Side-chain recognition of a Brevibacillus protein by a minibinder

The target is ABC-three component system middle component 6 from Brevibacillus, possibly a single domain of it. The site is mainly helical, with aliphatic and aromatic side chains interspersed among lysines and other polar residues.

Target sequence: MKLTPNKHFNVQKSLLVKTTFLINILVSEPYVKFDELYRRYIAKDSGNDFKSFILALDLLFVLGKIRYFKDNDTIGLIINETK

Starting binder, 94 residues: NEEFEFEFEEIADELEKELKKFIKKLAKKARKKLGLDDDEEISKNAVLDVLEEILNKKYGDPPFFPFDINFFLEQFKEILEELGIEFKIAKADN

All structures and outcomes here are computational, resting on predicted interfaces and not on any assay. The starting design meets the target through its first helix, its third helix and a phenylalanine-rich loop. Each trial mutates the binder and compares the result with the current lead, initially the starting design.

Trial 1. With serine in place of Ala12 and lysine in place of Phe72, the variant is predicted to lose heavily on affinity. In the lead, Ala12 touches target Thr20, and Phe72 lies against target Leu55, Asp58, Leu59 and Val62. The variant cannot be placed reliably on the target. A charge on that largely nonpolar patch is a plausible cause, although the serine may contribute.

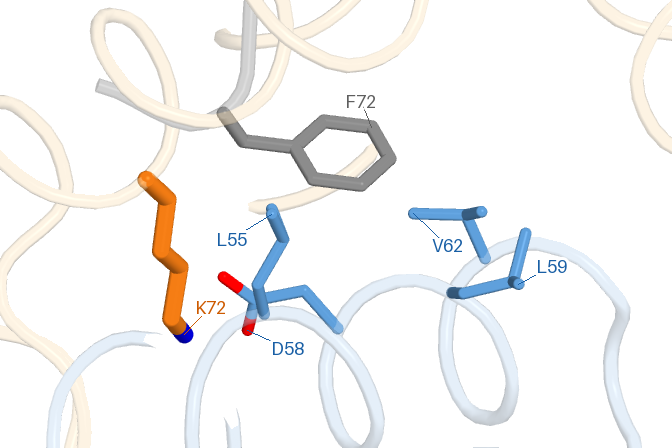
Lysine in place of Phe72 by target Leu55, Asp58, Leu59 and Val62, with the old side chain gray, the new one orange and target residues blue. Only one of the repeated predictions is pictured each time, with dashes for its possible hydrogen bonds; a bond that most other predictions lack is treated as absent in the text.

Trial 2. Given tyrosine in place of Phe71 and methionine in place of Ile79, the binder ends up with much the same predicted affinity. Tyr71 keeps target Lys51 and adds Leu55, while Met79 turns a marginal contact with target Leu15 into a fuller one and reaches Leu59. The binder also moves, and its Phe65 leaves target Tyr68, so gains and losses may cancel.

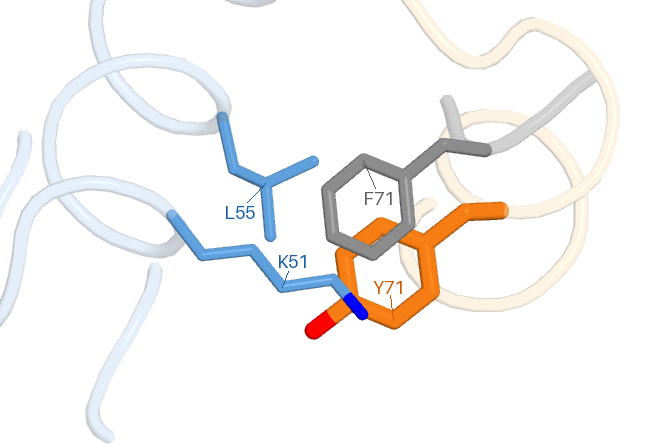
Tyrosine in place of Phe71, with target Lys51 and Leu55.

Trial 3. The variant with histidine in place of Phe8 and phenylalanine in place of Gln75 is predicted to bind worse. Phe8 covers target Val17, Thr20 and Phe21, whereas the more polar histidine only grazes Val17. Phe75 exchanges target Leu55 for Val11, Gln12 and Leu15, with a backbone hydrogen bond to Gln12. These gains apparently fail to offset the losses.

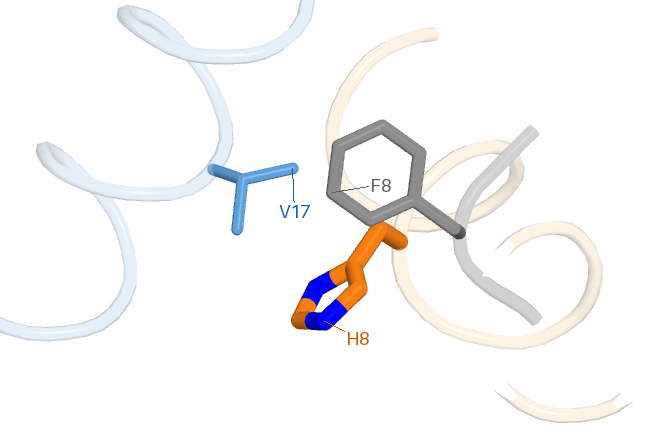
Histidine in place of Phe8 by target Val17, with the old binder laid onto the new pose.

Trial 4. For histidine in place of Phe8 and glutamine in place of Leu15, predicted affinity is down. His8 finds no lasting partner. Binder Leu15 rests on target Leu16, Thr19 and Ile23, which glutamine only brushes. An amide probably suits this nonpolar surface poorly, but its effect cannot be separated from that of the histidine.

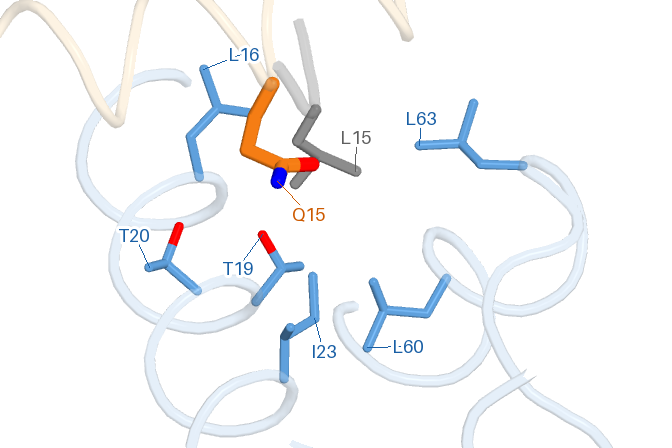
Glutamine in place of Leu15, with target Leu16, Thr19, Thr20, Ile23, Leu60 and Leu63.

Trial 5. Against the current lead, arginine in place of Leu19 with tryptophan in place of Phe71 loses heavily on predicted affinity. Leu19 lightly touches target Leu16, Leu59 and Leu63, and Phe71 rests on target Lys51. No dependable binding mode emerges for the variant. A charge among leucines is likely to be costly, though the bulky tryptophan could also interfere.

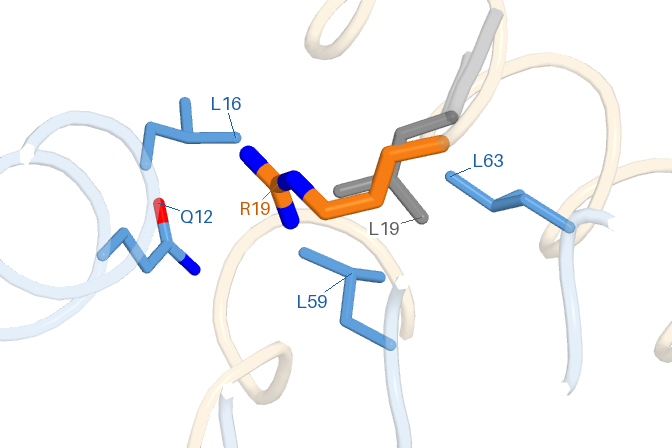
Arginine in place of Leu19, with target Gln12, Leu16, Leu59 and Leu63.

Trial 6. As for proline in place of Ala12 and leucine in place of Phe65, the binder is predicted to bind about as well as before. Pro12 retains target Thr20. The smaller Leu65 keeps target Leu57 and gains Phe61, but gives up Phe34, Ile54 and Tyr68. The binder resettles, bringing its Leu19 onto target Leu63 and its Phe76 onto target Leu59, which may compensate.

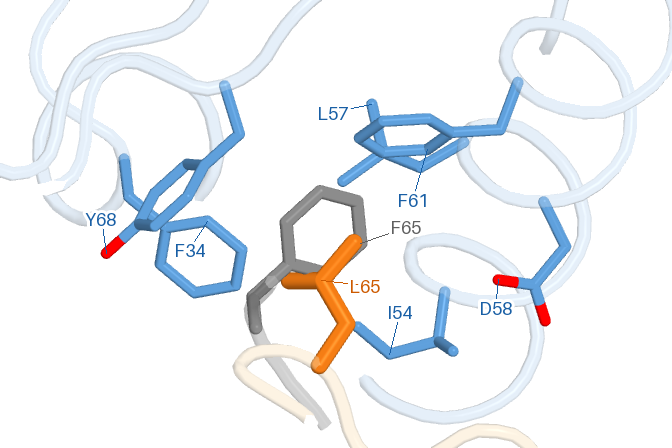
Leucine in place of Phe65, with target Phe34, Ile54, Leu57, Asp58, Phe61 and Tyr68.

Trial 7. The variant with valine in place of Pro66 and threonine in place of Glu82 should bind about the same, by prediction. Position 66 trades a faint contact with target Ile54 for one with Asp58. Thr82 hydrogen-bonds to target Gln12, which the glutamate only skims. Such a bond may gain little, since water can satisfy both partners.

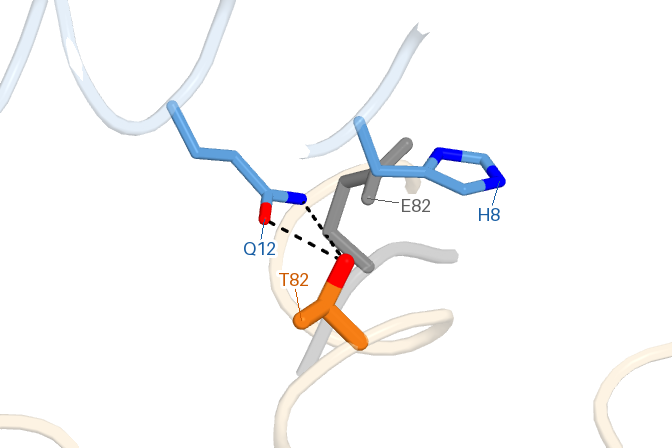
Threonine in place of Glu82, with target His8 and Gln12.

Trial 8. With phenylalanine in place of Leu19 and isoleucine in place of Phe22, computed affinity is essentially flat. The larger Phe19 engages target Leu59, Val62 and Leu63, and Ile22 preserves the old ring's contacts with Val62 and Leu63. The patch seems to accept this redistribution of hydrophobic bulk, although binder Leu15 loses target Leu16 as the binder shifts.

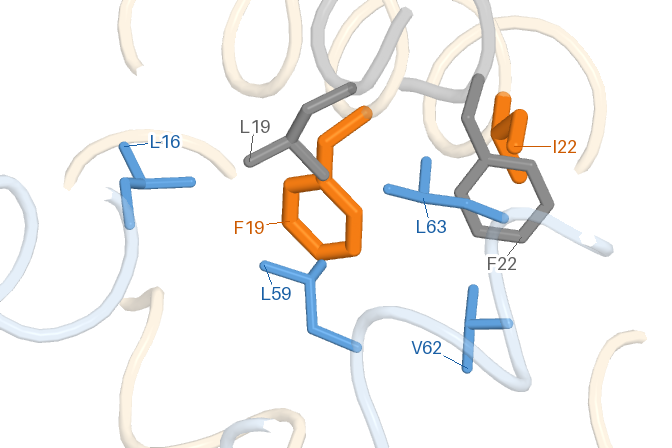
Phenylalanine in place of Leu19 and isoleucine in place of Phe22, with target Leu16, Leu59, Val62 and Leu63.

Trial 9. Against the current lead, tyrosine in place of Glu18 with glycine in place of Pro66 ties on predicted affinity. Tyr18 still lies along target Lys65 but cannot form the glutamate's salt bridge. Gly66 loses the proline's slight contact with target Ile54. The salt bridge appears dispensable, at least when a ring covers the lysine.

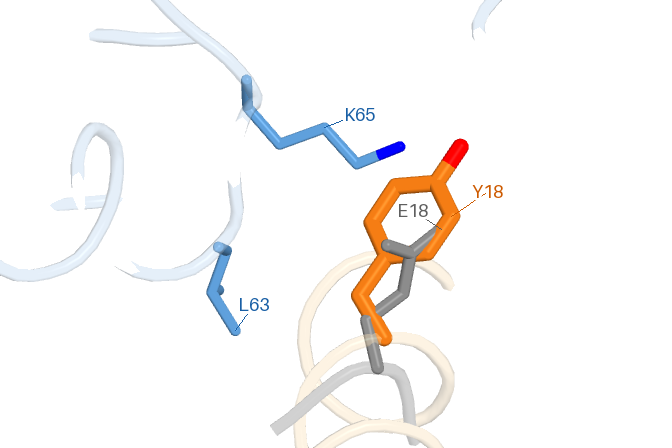
Tyrosine in place of Glu18, with target Leu63 and Lys65.

Trial 10. Given serine in place of Phe4 and phenylalanine in place of Leu19, the binder ends up binding worse in the prediction. Ser4 loses a glancing contact with target Asn24, and Phe19 now engages only target Leu59. Since Phe19 is tolerated in trial 8, either losing Phe4 matters or the new ring needs the smaller Ile22 nearby.

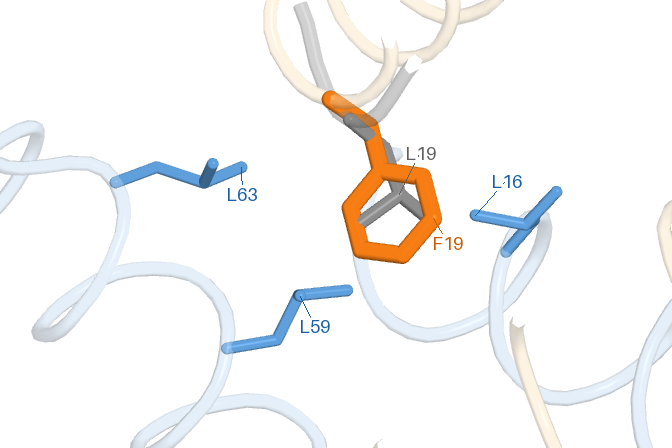
Phenylalanine in place of Leu19, with target Leu16, Leu59 and Leu63.

Trial 11. The variant with tyrosine in place of Phe8 and isoleucine in place of Phe71 is predicted to bind about equally well. Tyr8 keeps target Thr20 and Phe21 but loses Val17. Ile71 contacts target Leu55 instead of Lys51, suggesting that position 71 does not need a ring. The starting design is still the current lead.

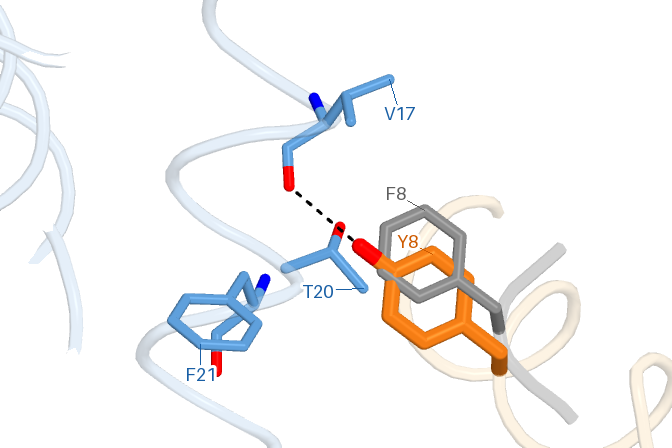
Tyrosine in place of Phe8, with target Val17, Thr20 and Phe21.

Trial 12. For phenylalanine in place of Asp68 and aspartate in place of Phe71, predicted affinity is up. Asp68 has no stable partner, whereas Phe68 reaches from the loop to target Phe50, Lys51 and Ile54. Asp71 keeps contact with target Lys51, forms a salt bridge to it and also meets Leu55. The exchange plausibly serves both parts of the lysine, with a ring by its hydrocarbon stem and a carboxylate at its charged tip. Both mutations are carried forward in the new lead.

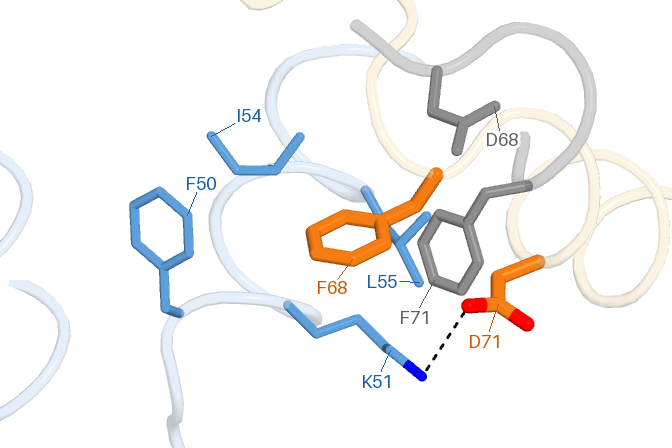
Aspartate in place of Phe71 and phenylalanine in place of Asp68, with target Phe50, Lys51, Ile54 and Leu55.

Trial 13. Against the current lead, the variant with phenylalanine in place of Glu3, glutamate in place of both Phe8 and Ala12, and leucine in place of Phe65 wins on predicted affinity. Position 3, previously unengaged, now meets target Ile23 and Lys65, and binder Phe4 reaches target Ile79. Glu12 replaces a faint contact with target Thr20 by a salt bridge to Lys13. Glu8 gives up the ring's hold on target Thr20 and Phe21, and Leu65 keeps target Phe61 but loses Asp58. The new contacts apparently outweigh the losses, though no single mutation can be credited. All four pass into the new lead.

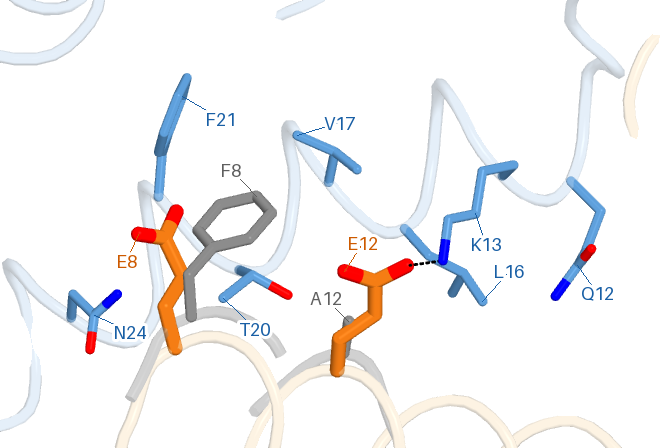
Glutamate in place of Phe8 and Ala12, with target Gln12, Lys13, Leu16, Val17, Thr20, Phe21 and Asn24.

Trial 14. As for glutamine in place of Phe6 and methionine in place of Leu19, the binder is predicted to bind far worse. Neither residue at position 6 holds the target, and Met19 firms up contact with target Leu59, so local contacts do not explain the drop. However, the binder moves and its Phe3 and Phe4 lose their partners. Phe6 may help position that segment.

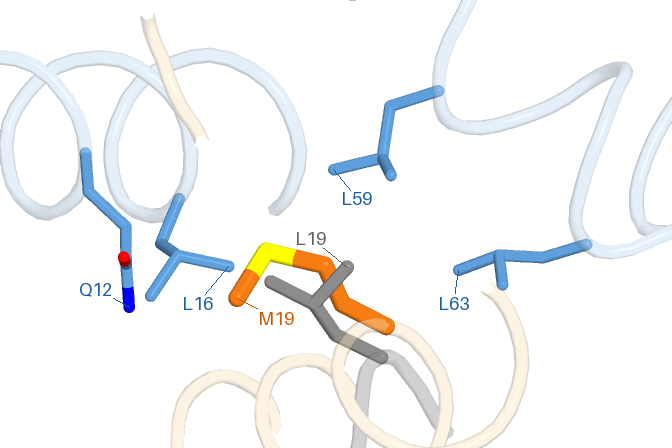
Methionine in place of Leu19, with target Gln12, Leu16, Leu59 and Leu63.

Trial 15. The variant with arginine in place of Lys25 and alanine in place of Pro62 binds about the same in the model. Position 25 stays clear of the target. Ala62 keeps target Phe61 but loses Tyr68, while binder Asp61 gains contact with target Phe61, perhaps making up the difference.

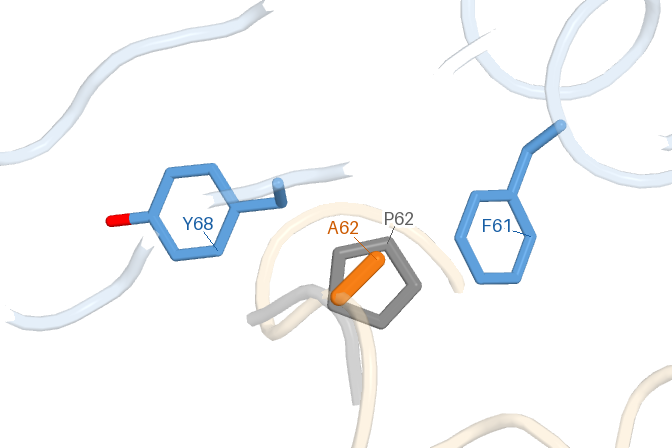
Alanine in place of Pro62, with target Phe61 and Tyr68.

Trial 16. With leucine in place of Glu8, aspartate in place of both Glu18 and Glu78, and alanine in place of Pro63, predicted affinity falls sharply. Leu8 settles on target Thr20, Asp18 preserves the salt bridge to target Lys65, and Asp78 exchanges target Val11 for Phe9. Ala63 loses the proline's contact with target Tyr68. Binder Phe3 and Phe4 again disengage, which may account for part of the decline.

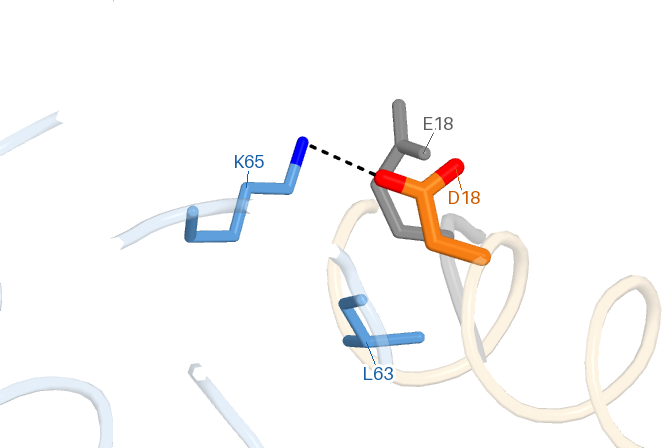
Aspartate in place of Glu18, with target Leu63 and Lys65.

Trial 17. Against the current lead, the variant with valine in place of Ile11, glutamine in place of Glu12, tryptophan in place of Asp61 and asparagine in place of Leu83 loses on predicted affinity. The shorter Val11 keeps target Thr20 but loses Ile23, and Gln12 reduces the salt bridge with target Lys13 to a hydrogen bond. Asn83 drops a faint contact with target Gln12, and binder Phe3 and Phe4 come away. Trp61 lies more fully against target Phe61, apparently without making up for these losses.

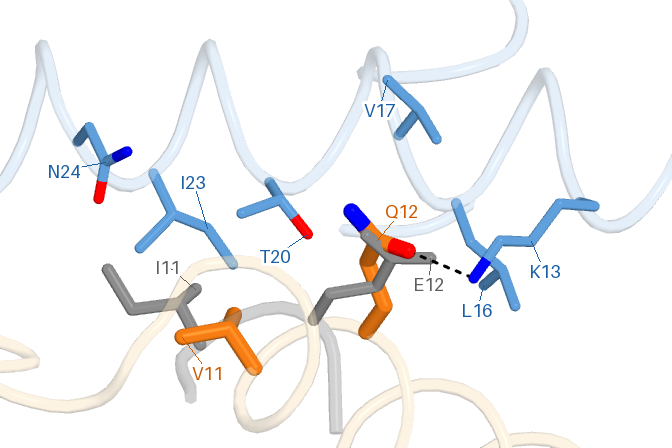
Glutamine in place of Glu12 and valine in place of Ile11, with target Lys13, Leu16, Val17, Thr20, Ile23 and Asn24.

Trial 18. Given leucine in place of Glu16 and arginine in place of Lys58, the binder ends up with about the same predicted affinity. The new leucine touches target Leu16 less than the glutamate does, and Arg58 rests on target Phe61 as the lysine does. Added hydrophobicity seems to offer little without closer contact.

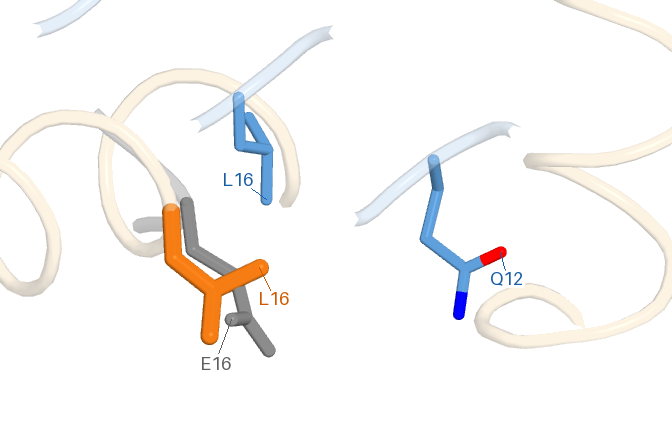
Leucine in place of Glu16, with target Gln12 and Leu16.

The best design overall is that of trial 13, which combines Phe3, Glu8, Glu12 and Leu65 with Phe68 and Asp71 from trial 12. It is predicted to bind far better than the starting design, with a confidently modelled interface.

Final sequence: NEFFEFEEEEIEDELEKELKKFIKKLAKKARKKLGLDDDEEISKNAVLDVLEEILNKKYGDPPFLPFFINDFLEQFKEILEELGIEFKIAKADN

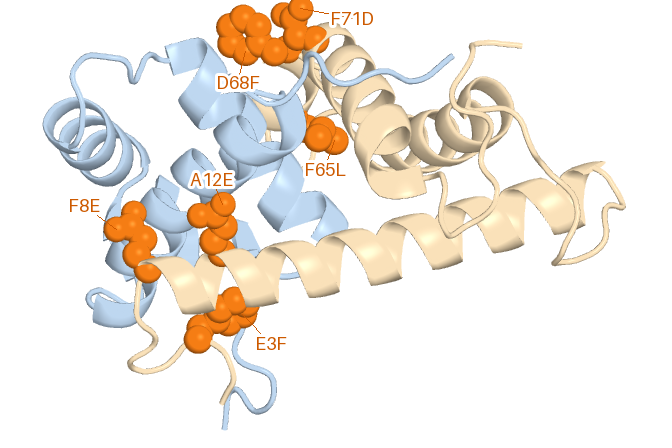
The final complex, with the target pale blue, the binder pale orange and side chains that differ from the start as orange spheres.

The predictions favor a broad hydrophobic interface with acidic partners for the target's lysines, although every mutation is tested in company. Binder Ile11 and Leu15 cover the target helix bearing Leu16, Thr19, Thr20 and Ile23. Binder Phe22, for which isoleucine can serve alongside Phe19, meets target Val62 and Leu63, and Phe72 covers target Leu55, Leu59 and Val62. In the binder's loop, Phe64, Phe67 and Phe68 together span target Phe34, Phe50, Ile54, Leu57 and Tyr68, while leucine suffices at position 65. Binder Glu12, Asp71 and Glu18 pair with target Lys13, Lys51 and Lys65 respectively, though the last salt bridge appears optional.

The predictions also favor keeping binder Phe3 and Phe4 against target Ile23, Lys65 and Ile79, since every variant that loses these contacts fares worse. They argue against positive charge at binder positions 19 and 72, a polar residue at 15, and hydrophobic additions that come at the expense of established contacts.